Client: A single tryptophan sits among the many lysines, arginines and glutamates of this site on a DUF3363 domain-containing protein. What suits a nanobody aimed there?

The target is: MLKKLERQEVSKVADKLSEKLGKQYIPTATGDSINGTYTKPIELASGRYAIIEQSKEFNLVPWRSVLERSRNQLVTGKVGGSGISWQIGKRRGIGR

The starting nanobody is: QVQLVESGGGLVQAGGSLRLSCAASGLTFSDYIMAWFRRAPGKEREFVAAIDVDLGLTYYADSVKGRFTISRDHAKNTVSLQMNSLRPEDTAVYYCAAKNVDRGGPFYSPSAYQYWGQGTRVTVSA

Backbone model:
Amino acid sequence: MLKKLERQEVSKVADKLSEKLGKQYIPTATGDSINGTYTKPIELASGRYAIIEQSKEFNLVPWRSVLERSRNQLVTGKVGGSGISWQIGKRRGIGR
Amino acid sequence: QVQLVESGGGLVQAGGSLRLSCAASGLTFSDYIMAWFRRAPGKEREFVAAIDVDLGLTYYADSVKGRFTISRDHAKNTVSLQMNSLRPEDTAVYYCAAKNVDRGGPFYSPSAYQYWGQGTRVTVSA
């Protein structure tokens, strides 16, 4: 019941964001890698989420405090069973 | 200096309508969630409605869904609350509040909000 209501809220918000951003929403699953720009947090009734944008797509994922200083920066995360493990500040360049 | 100034309160009969406005100055409007809270005599502040100014996402307390509408005007840095089908239970002082989107805390909690107006009184007579 509660997880169904969270998914309904996230899906509704993702539809609005897809229209505003002109990008496709990609839900996350365990085992996925997330690579993109953390552009903005949003507050939903079910909790705080982060918008992670790629060129044609975006993810909407639970916000974590590790993201606090990374707004508008490239972030990399791995989706696990207990949440997302973030690597912050990774850059293309020397040591690719 | 951030200032939030509410207006539009007054006395109205049950079933009537009022429109509240909140003018915001001294902040970058699109960086904020703007909200209305209310306080009835002898009670704590209660969440009424909120809007993410940039995204236009809106949220409502169950007690006001379908009767109240929150909106914003980017050009005037103003958030408004249209209150229809008013009931005596809606009698309260209504406060405008602002929460930077980068600050944590849920939109329905008064403690999450950094800036507050002085309030505008709404009285709904039976």

Consultant: The structures and binding effects I describe are computed rather than measured, and may be mistaken. Each variant is made from the running best and compared with it. Numbering is sequential along each chain, with no antibody scheme.

Client: True or false: Ser30 to Gly, in CDR1, would boost predicted affinity.

Consultant: False; it stays level. The serine only grazes the target's Lys40, and glycine makes no lasting contact, so there seems little to lose. The starting design stays.

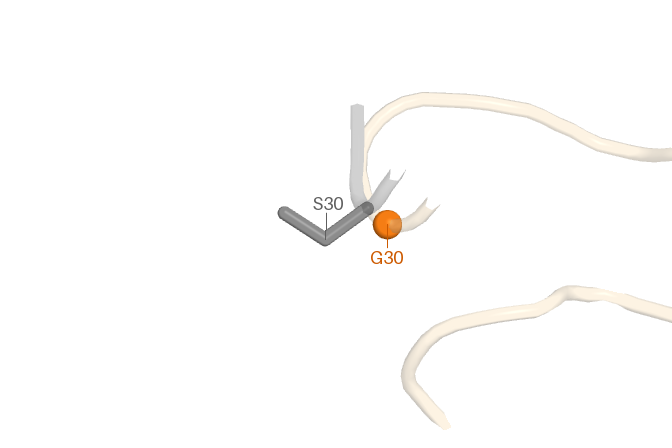
Ser30 to Gly, with the old side chain gray and the new orange; target residues, blue in close-ups, are too distant to appear here. The close-ups each come from a single predicted structure, whose polar contacts are dashed; the text goes by what most predictions agree on, which may be fewer bonds.

Client: Is the Phe107 to Tyr variant, in CDR3, predicted to bind worse than the running best?

Consultant: No, they're comparable. Either ring rests against the target's Glu43, Leu44 and Ala45, though the binder's Val101 loses its contact with Lys40. The hydroxyl brings no evident gain, and Phe stays.

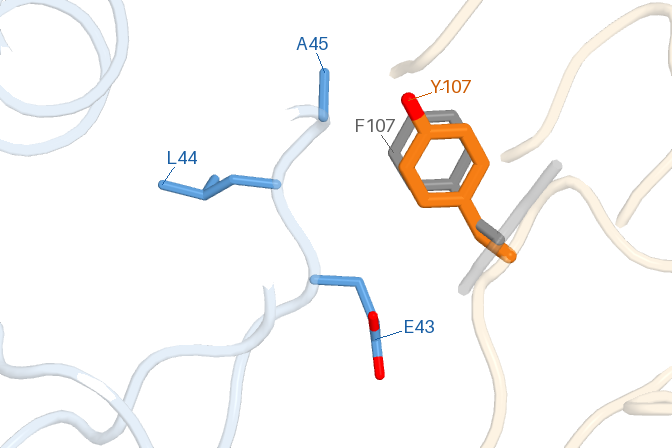
Phe107 to Tyr, beside target Glu43, Leu44 and Ala45.

Client: Comment on whether Asp54 to Gln, in CDR2, favours or disfavours binding.

Consultant: It is predicted to disfavour binding. Asp54 makes a salt bridge with the target's Lys40 and a backbone hydrogen bond to Lys20. With neutral glutamine the nanobody cannot be placed reliably, suggesting that negative charge matters beside these lysines.

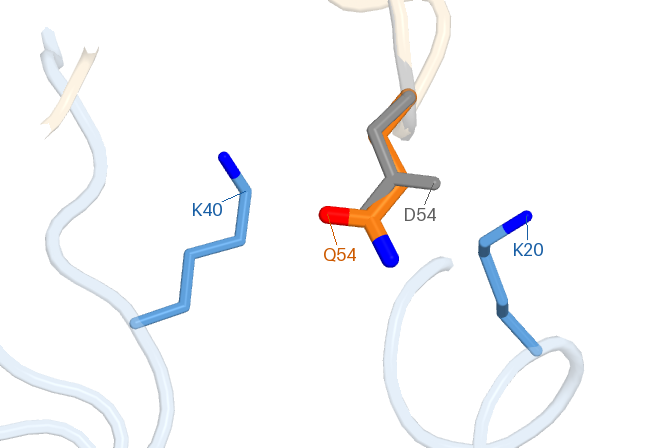
Asp54 to Gln, with target Lys20 and Lys40.

Client: True or false: Leu55 to Asp, next door, would raise affinity.

Consultant: False; predicted affinity goes down. Leu55 lies against the target's Leu17, Lys20 and Lys40, while the variant has no dependable binding geometry. Lysines have long hydrocarbon stems, so this spot probably needs a nonpolar partner despite the nearby charges.

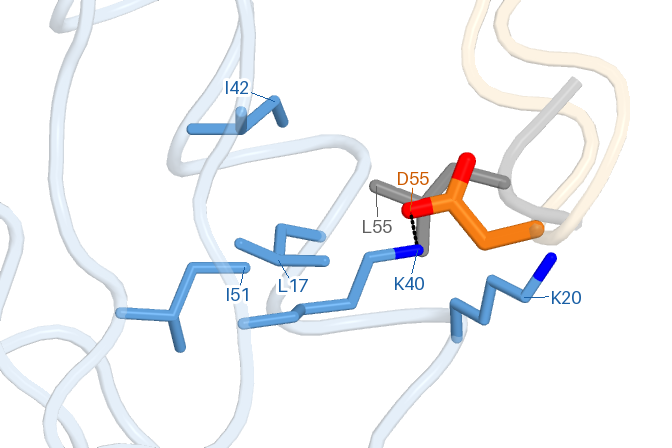
Leu55 to Asp, among target Leu17, Lys20, Lys40, Ile42 and Ile51.

Client: Does the Gly104 to Val variant, in CDR3, bind worse than the running best?

Consultant: No, it's predicted to be better, and it becomes the running best. Glycine only brushes the target's Arg48, whereas valine nestles against both Arg48 and Trp63. The added nonpolar contact probably outweighs a new close approach between the binder's Arg72 and the target's like-charged Lys20.

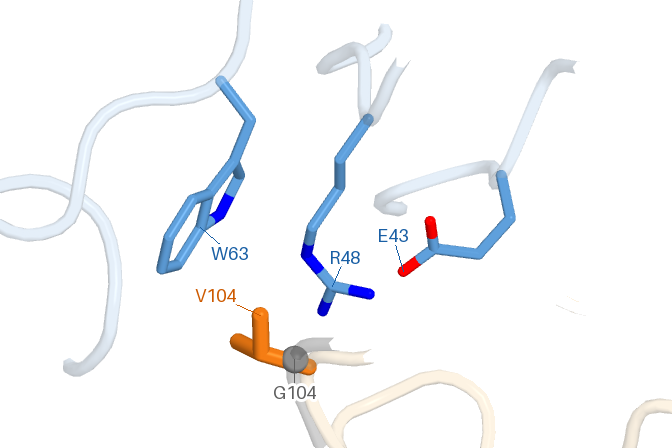
Gly104 to Val, near target Glu43, Arg48 and Trp63.

Client: Does Asp102 to Thr, also in CDR3, favour or disfavour binding?

Consultant: It disfavours predicted binding. The backbone hydrogen bond to the target's Arg48 survives, but the salt bridge with Arg71 goes, and the binder's Val104 slips off Arg48. Leaving Arg71 without any contact from this position may be the cost, which new CDR2 contacts don't repay.

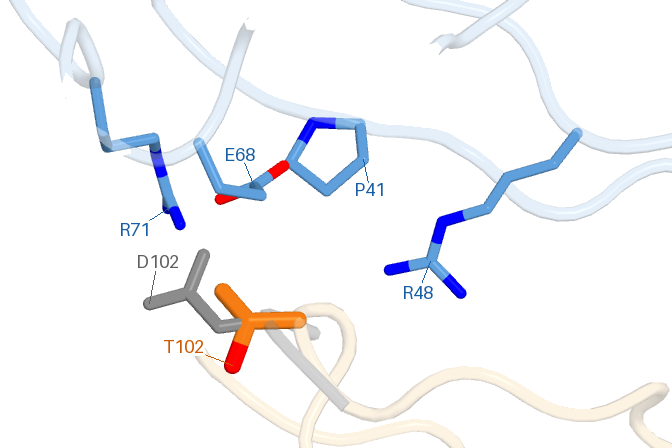
Asp102 to Thr, with target Pro41, Arg48, Glu68 and Arg71.

Client: True or false: Asp102 to Glu together with Val104 to Asp would boost affinity.

Consultant: False; computed affinity falls. Glu102 keeps the bonds to the target's Arg48 and Arg71, while Asp104 trades packing against Arg48 and Trp63 for a salt bridge with Arg48. That may be a poor trade, but neither replacement is tested alone.

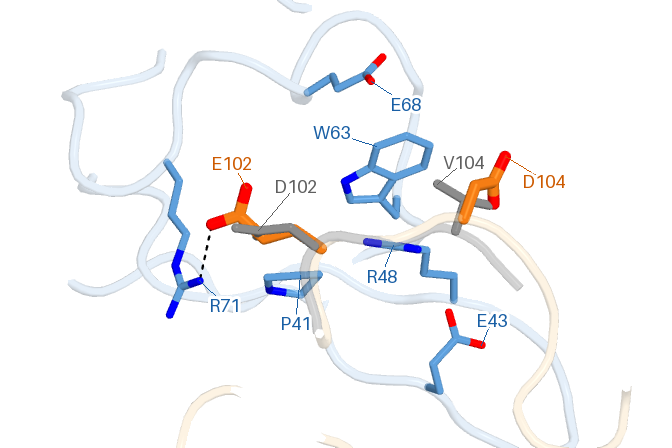
Asp102 to Glu and Val104 to Asp, with target residues including Arg48, Trp63 and Arg71.

Client: Is the Gly105 to Arg variant, in CDR3, expected to bind worse than the running best?

Consultant: Yes, worse. Arginine, like glycine, only skims the target's Glu43. The binder's Asp31 gains a salt bridge with Arg71, but its Val104 leaves Arg48 and its Phe107 leaves Leu44 and Ala45. The bulk seems to unseat the loop.

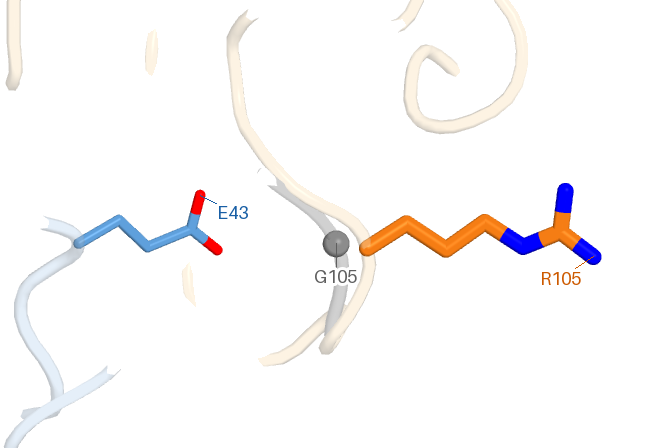
Gly105 to Arg, beside target Glu43.

Client: Comment on Phe107 to Tyr now that Val104 is present: favourable or unfavourable?

Consultant: Neither, by prediction. Both rings again cover the target's Glu43, Leu44 and Ala45, so Phe remains.

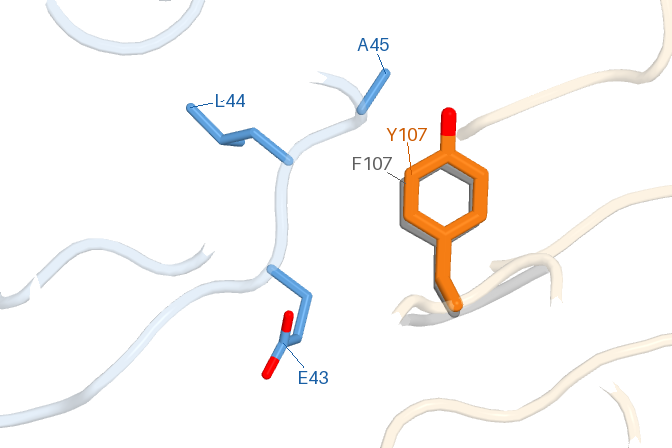
Phe107 to Tyr, with target Glu43, Leu44 and Ala45.

Client: True or false: Lys99 to Asp, in CDR3, would increase affinity.

Consultant: False; predicted affinity drops sharply. Lys99 forms a salt bridge with the target's Glu43, although it also lies near the positive Arg48. With aspartate no convincing complex emerges, plausibly because attraction to Glu43 becomes repulsion.

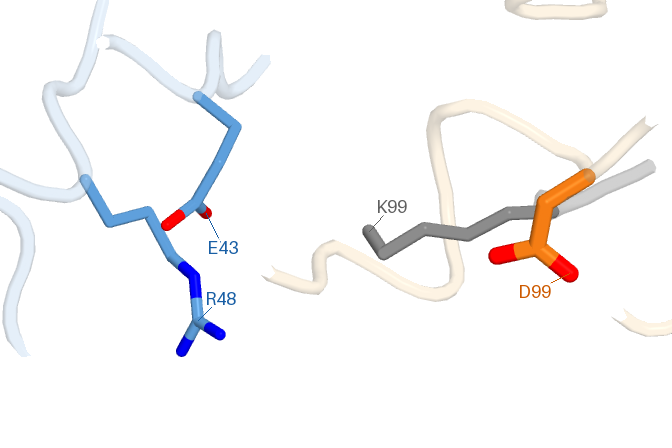
Lys99 to Asp, with target Glu43 and Arg48.

Client: Is the variant combining Val53 to Gly, in CDR2, with Val104 to Leu worse than the running best?

Consultant: Yes, its modelled binding is worse. Position 53 has no stable target contact either way, and leucine meets the target's Arg48 and Trp63 as valine does. The binder's Tyr59 loses its hydrogen bond to the Glu43 backbone, but the contacts don't reveal which replacement is responsible.

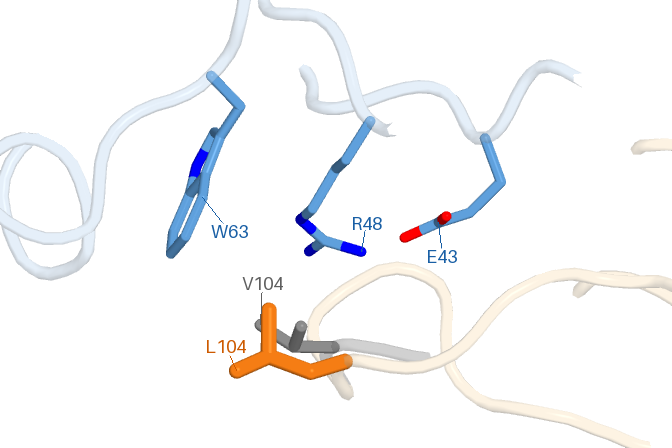
Val104 to Leu, near target Glu43, Arg48 and Trp63.

Client: Does Phe107 to Leu favour or disfavour binding?

Consultant: It is expected to disfavour it. Leucine reaches the target's Glu43 but not Leu44 or Ala45, and the binder's Ile33 comes away from Glu43. A broad aromatic ring apparently spans this patch better.

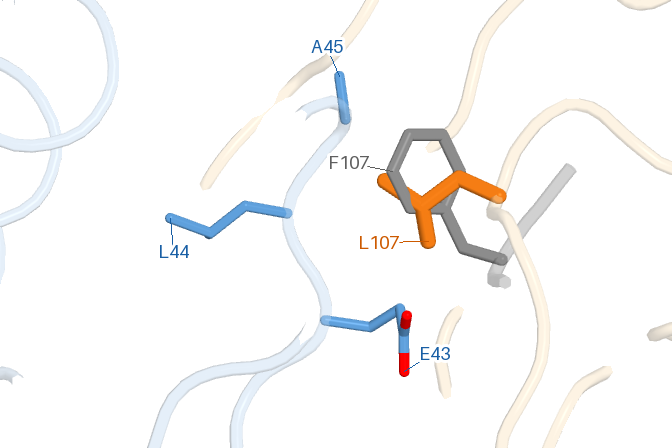
Phe107 to Leu, beside target Glu43, Leu44 and Ala45.

Client: True or false: Arg103 to Asp plus Phe107 to Met, both in CDR3, would boost affinity.

Consultant: False; computed affinity goes far down. In the running best, Arg103 makes a backbone hydrogen bond to the target's Arg48, and Phe107 covers Glu43 through Ala45. The variant's placement is too uncertain to read, so I can't divide the blame between charge reversal and ring loss.

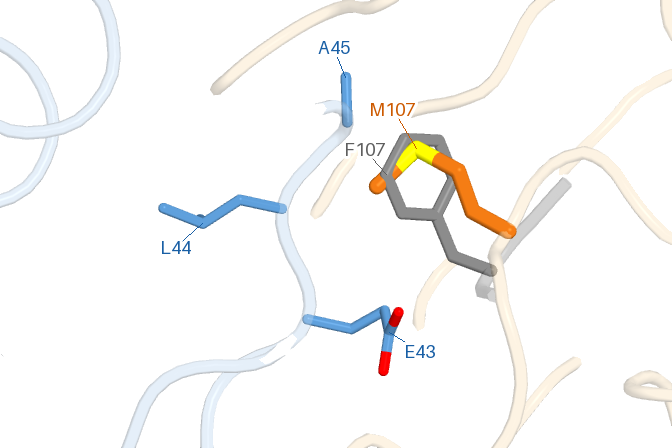
Phe107 to Met, with target Glu43, Leu44 and Ala45.

Client: Does the variant with Leu55 to Phe and Gly56 to Asp, in CDR2, bind worse than the running best?

Consultant: No, it's predicted to be better, and both replacements carry forward. Where leucine touches the target's Leu17 and Lys40, phenylalanine also reaches Lys20, Ile42 and Ile51. Asp56 adds a backbone hydrogen bond to Lys16, where glycine has no regular partner.

Nearby, the binder's Ser30 bonds to Lys40, its Asp54 pairs with Lys20 and its Leu57 meets Ile42, while its Asp52 loses a salt bridge with Lys40 and its Tyr59 releases Glu43. Fuller nonpolar packing and an acid near lysines could both help, so neither replacement gets sole credit.

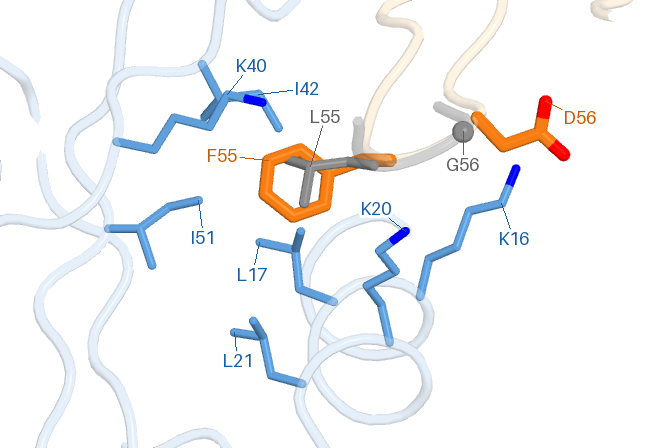
Leu55 to Phe and Gly56 to Asp, with target residues including Lys16, Leu17, Lys20, Lys40, Ile42 and Ile51.

Client: Comment on whether Gly105 to His favours or disfavours binding.

Consultant: It strongly disfavours predicted binding. Gly105 now makes a backbone hydrogen bond to the target's Glu43, which histidine hardly contacts. The binder's Val104 also loses Arg48, and its Phe107 loses Leu44. As with arginine, a large side chain seems to displace its neighbours.

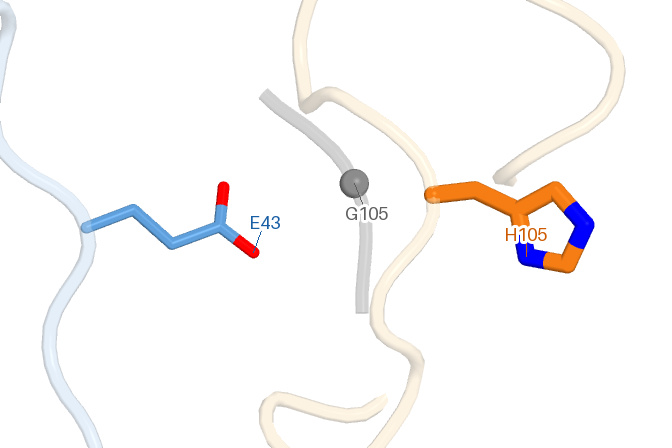
Gly105 to His, beside target Glu43.

Client: True or false: Lys99 to Pro would raise affinity.

Consultant: False; modelled affinity falls steeply, with no trustworthy bound arrangement. Proline cannot pair with the target's Glu43 and may distort the loop. Like the aspartate result, this suggests that the lysine's salt bridge matters.

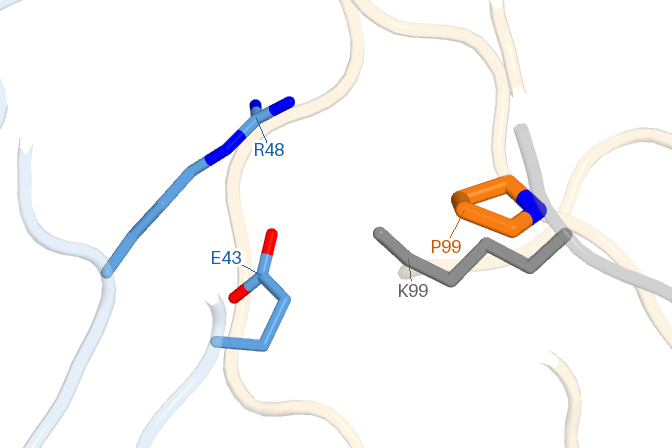
Lys99 to Pro, with target Glu43 and Arg48.

Client: Is the Asn100 to Asp variant, in CDR3, predicted to bind worse than the running best?

Consultant: Yes, worse. Neither residue holds a contact with the target, but the binder's Gly105 loses its backbone hydrogen bond to Glu43. The effect may be indirect, through loop shape.

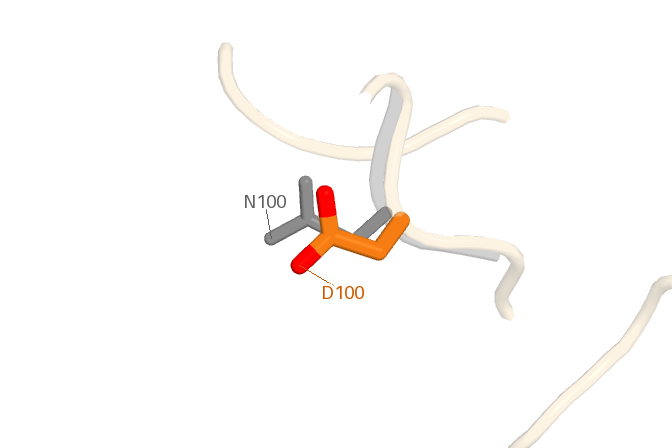
Asn100 to Asp, with no target residue near enough to draw.

Client: Does Asp102 to Tyr favour or disfavour binding?

Consultant: It favours predicted binding and joins the running best. Tyrosine keeps the backbone hydrogen bond to the target's Arg48 and exchanges the Arg71 salt bridge for packing against Arg71 and Pro41. Set beside threonine, this suggests that engaging Arg71 matters more than carrying a negative charge.

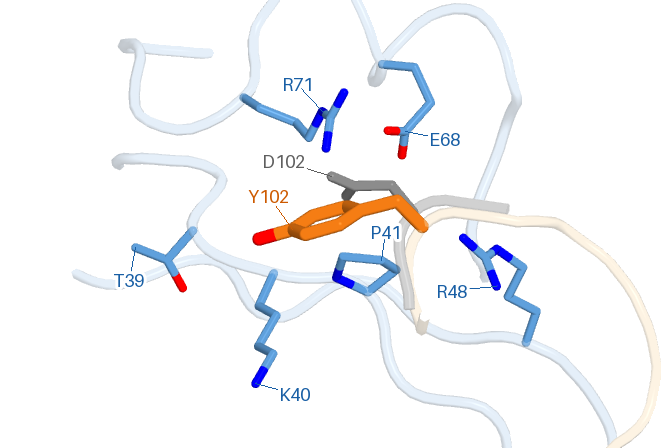
Asp102 to Tyr, with target residues including Pro41, Arg48 and Arg71.

Client: Which design comes out best overall?

Consultant: The one carrying Leu55 to Phe, Gly56 to Asp, Asp102 to Tyr and Gly104 to Val. It is predicted to bind far better than the start, with moderate confidence in its modelled interface.

Its sequence is: QVQLVESGGGLVQAGGSLRLSCAASGLTFSDYIMAWFRRAPGKEREFVAAIDVDFDLTYYADSVKGRFTISRDHAKNTVSLQMNSLRPEDTAVYYCAAKNVYRVGPFYSPSAYQYWGQGTRVTVSA

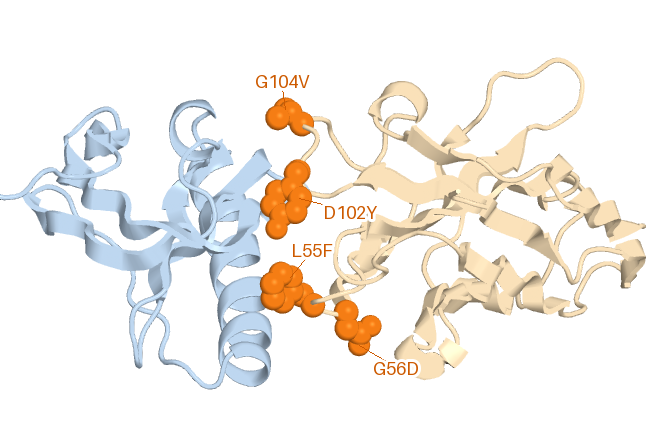
The whole final complex, with the target pale blue, the binder pale orange and the side chains that differ from the start as orange spheres.

Client: So what does this target want from a binder?

Consultant: In CDR2, the predictions favour a nonpolar centre flanked by acids. Phe55 and Leu57 cover the target's Val13, Leu17, Ile42 and Ile51, while Asp54 pairs with Lys20 and Lys40, and Asp56 with Lys16. The support for Phe55 and Asp56 comes only as a pair.

In CDR3, they favour Lys99 opposite the target's Glu43, a tyrosine at 102 against Pro41 and Arg71, a valine at 104 against Arg48 and Trp63, glycine at 105, and an aromatic ring at 107 over Leu44 and Ala45. Binder residues 101 to 103 hold Arg48 through backbone hydrogen bonds.

They argue against removing the charge at 54 or 99, putting aspartate at 55 or 100, crowding 105, or giving up the ring at 107. Although the site is rich in positive residues, adding acids is no general route to better predicted binding, because its lysines and arginines also offer surfaces to pack against.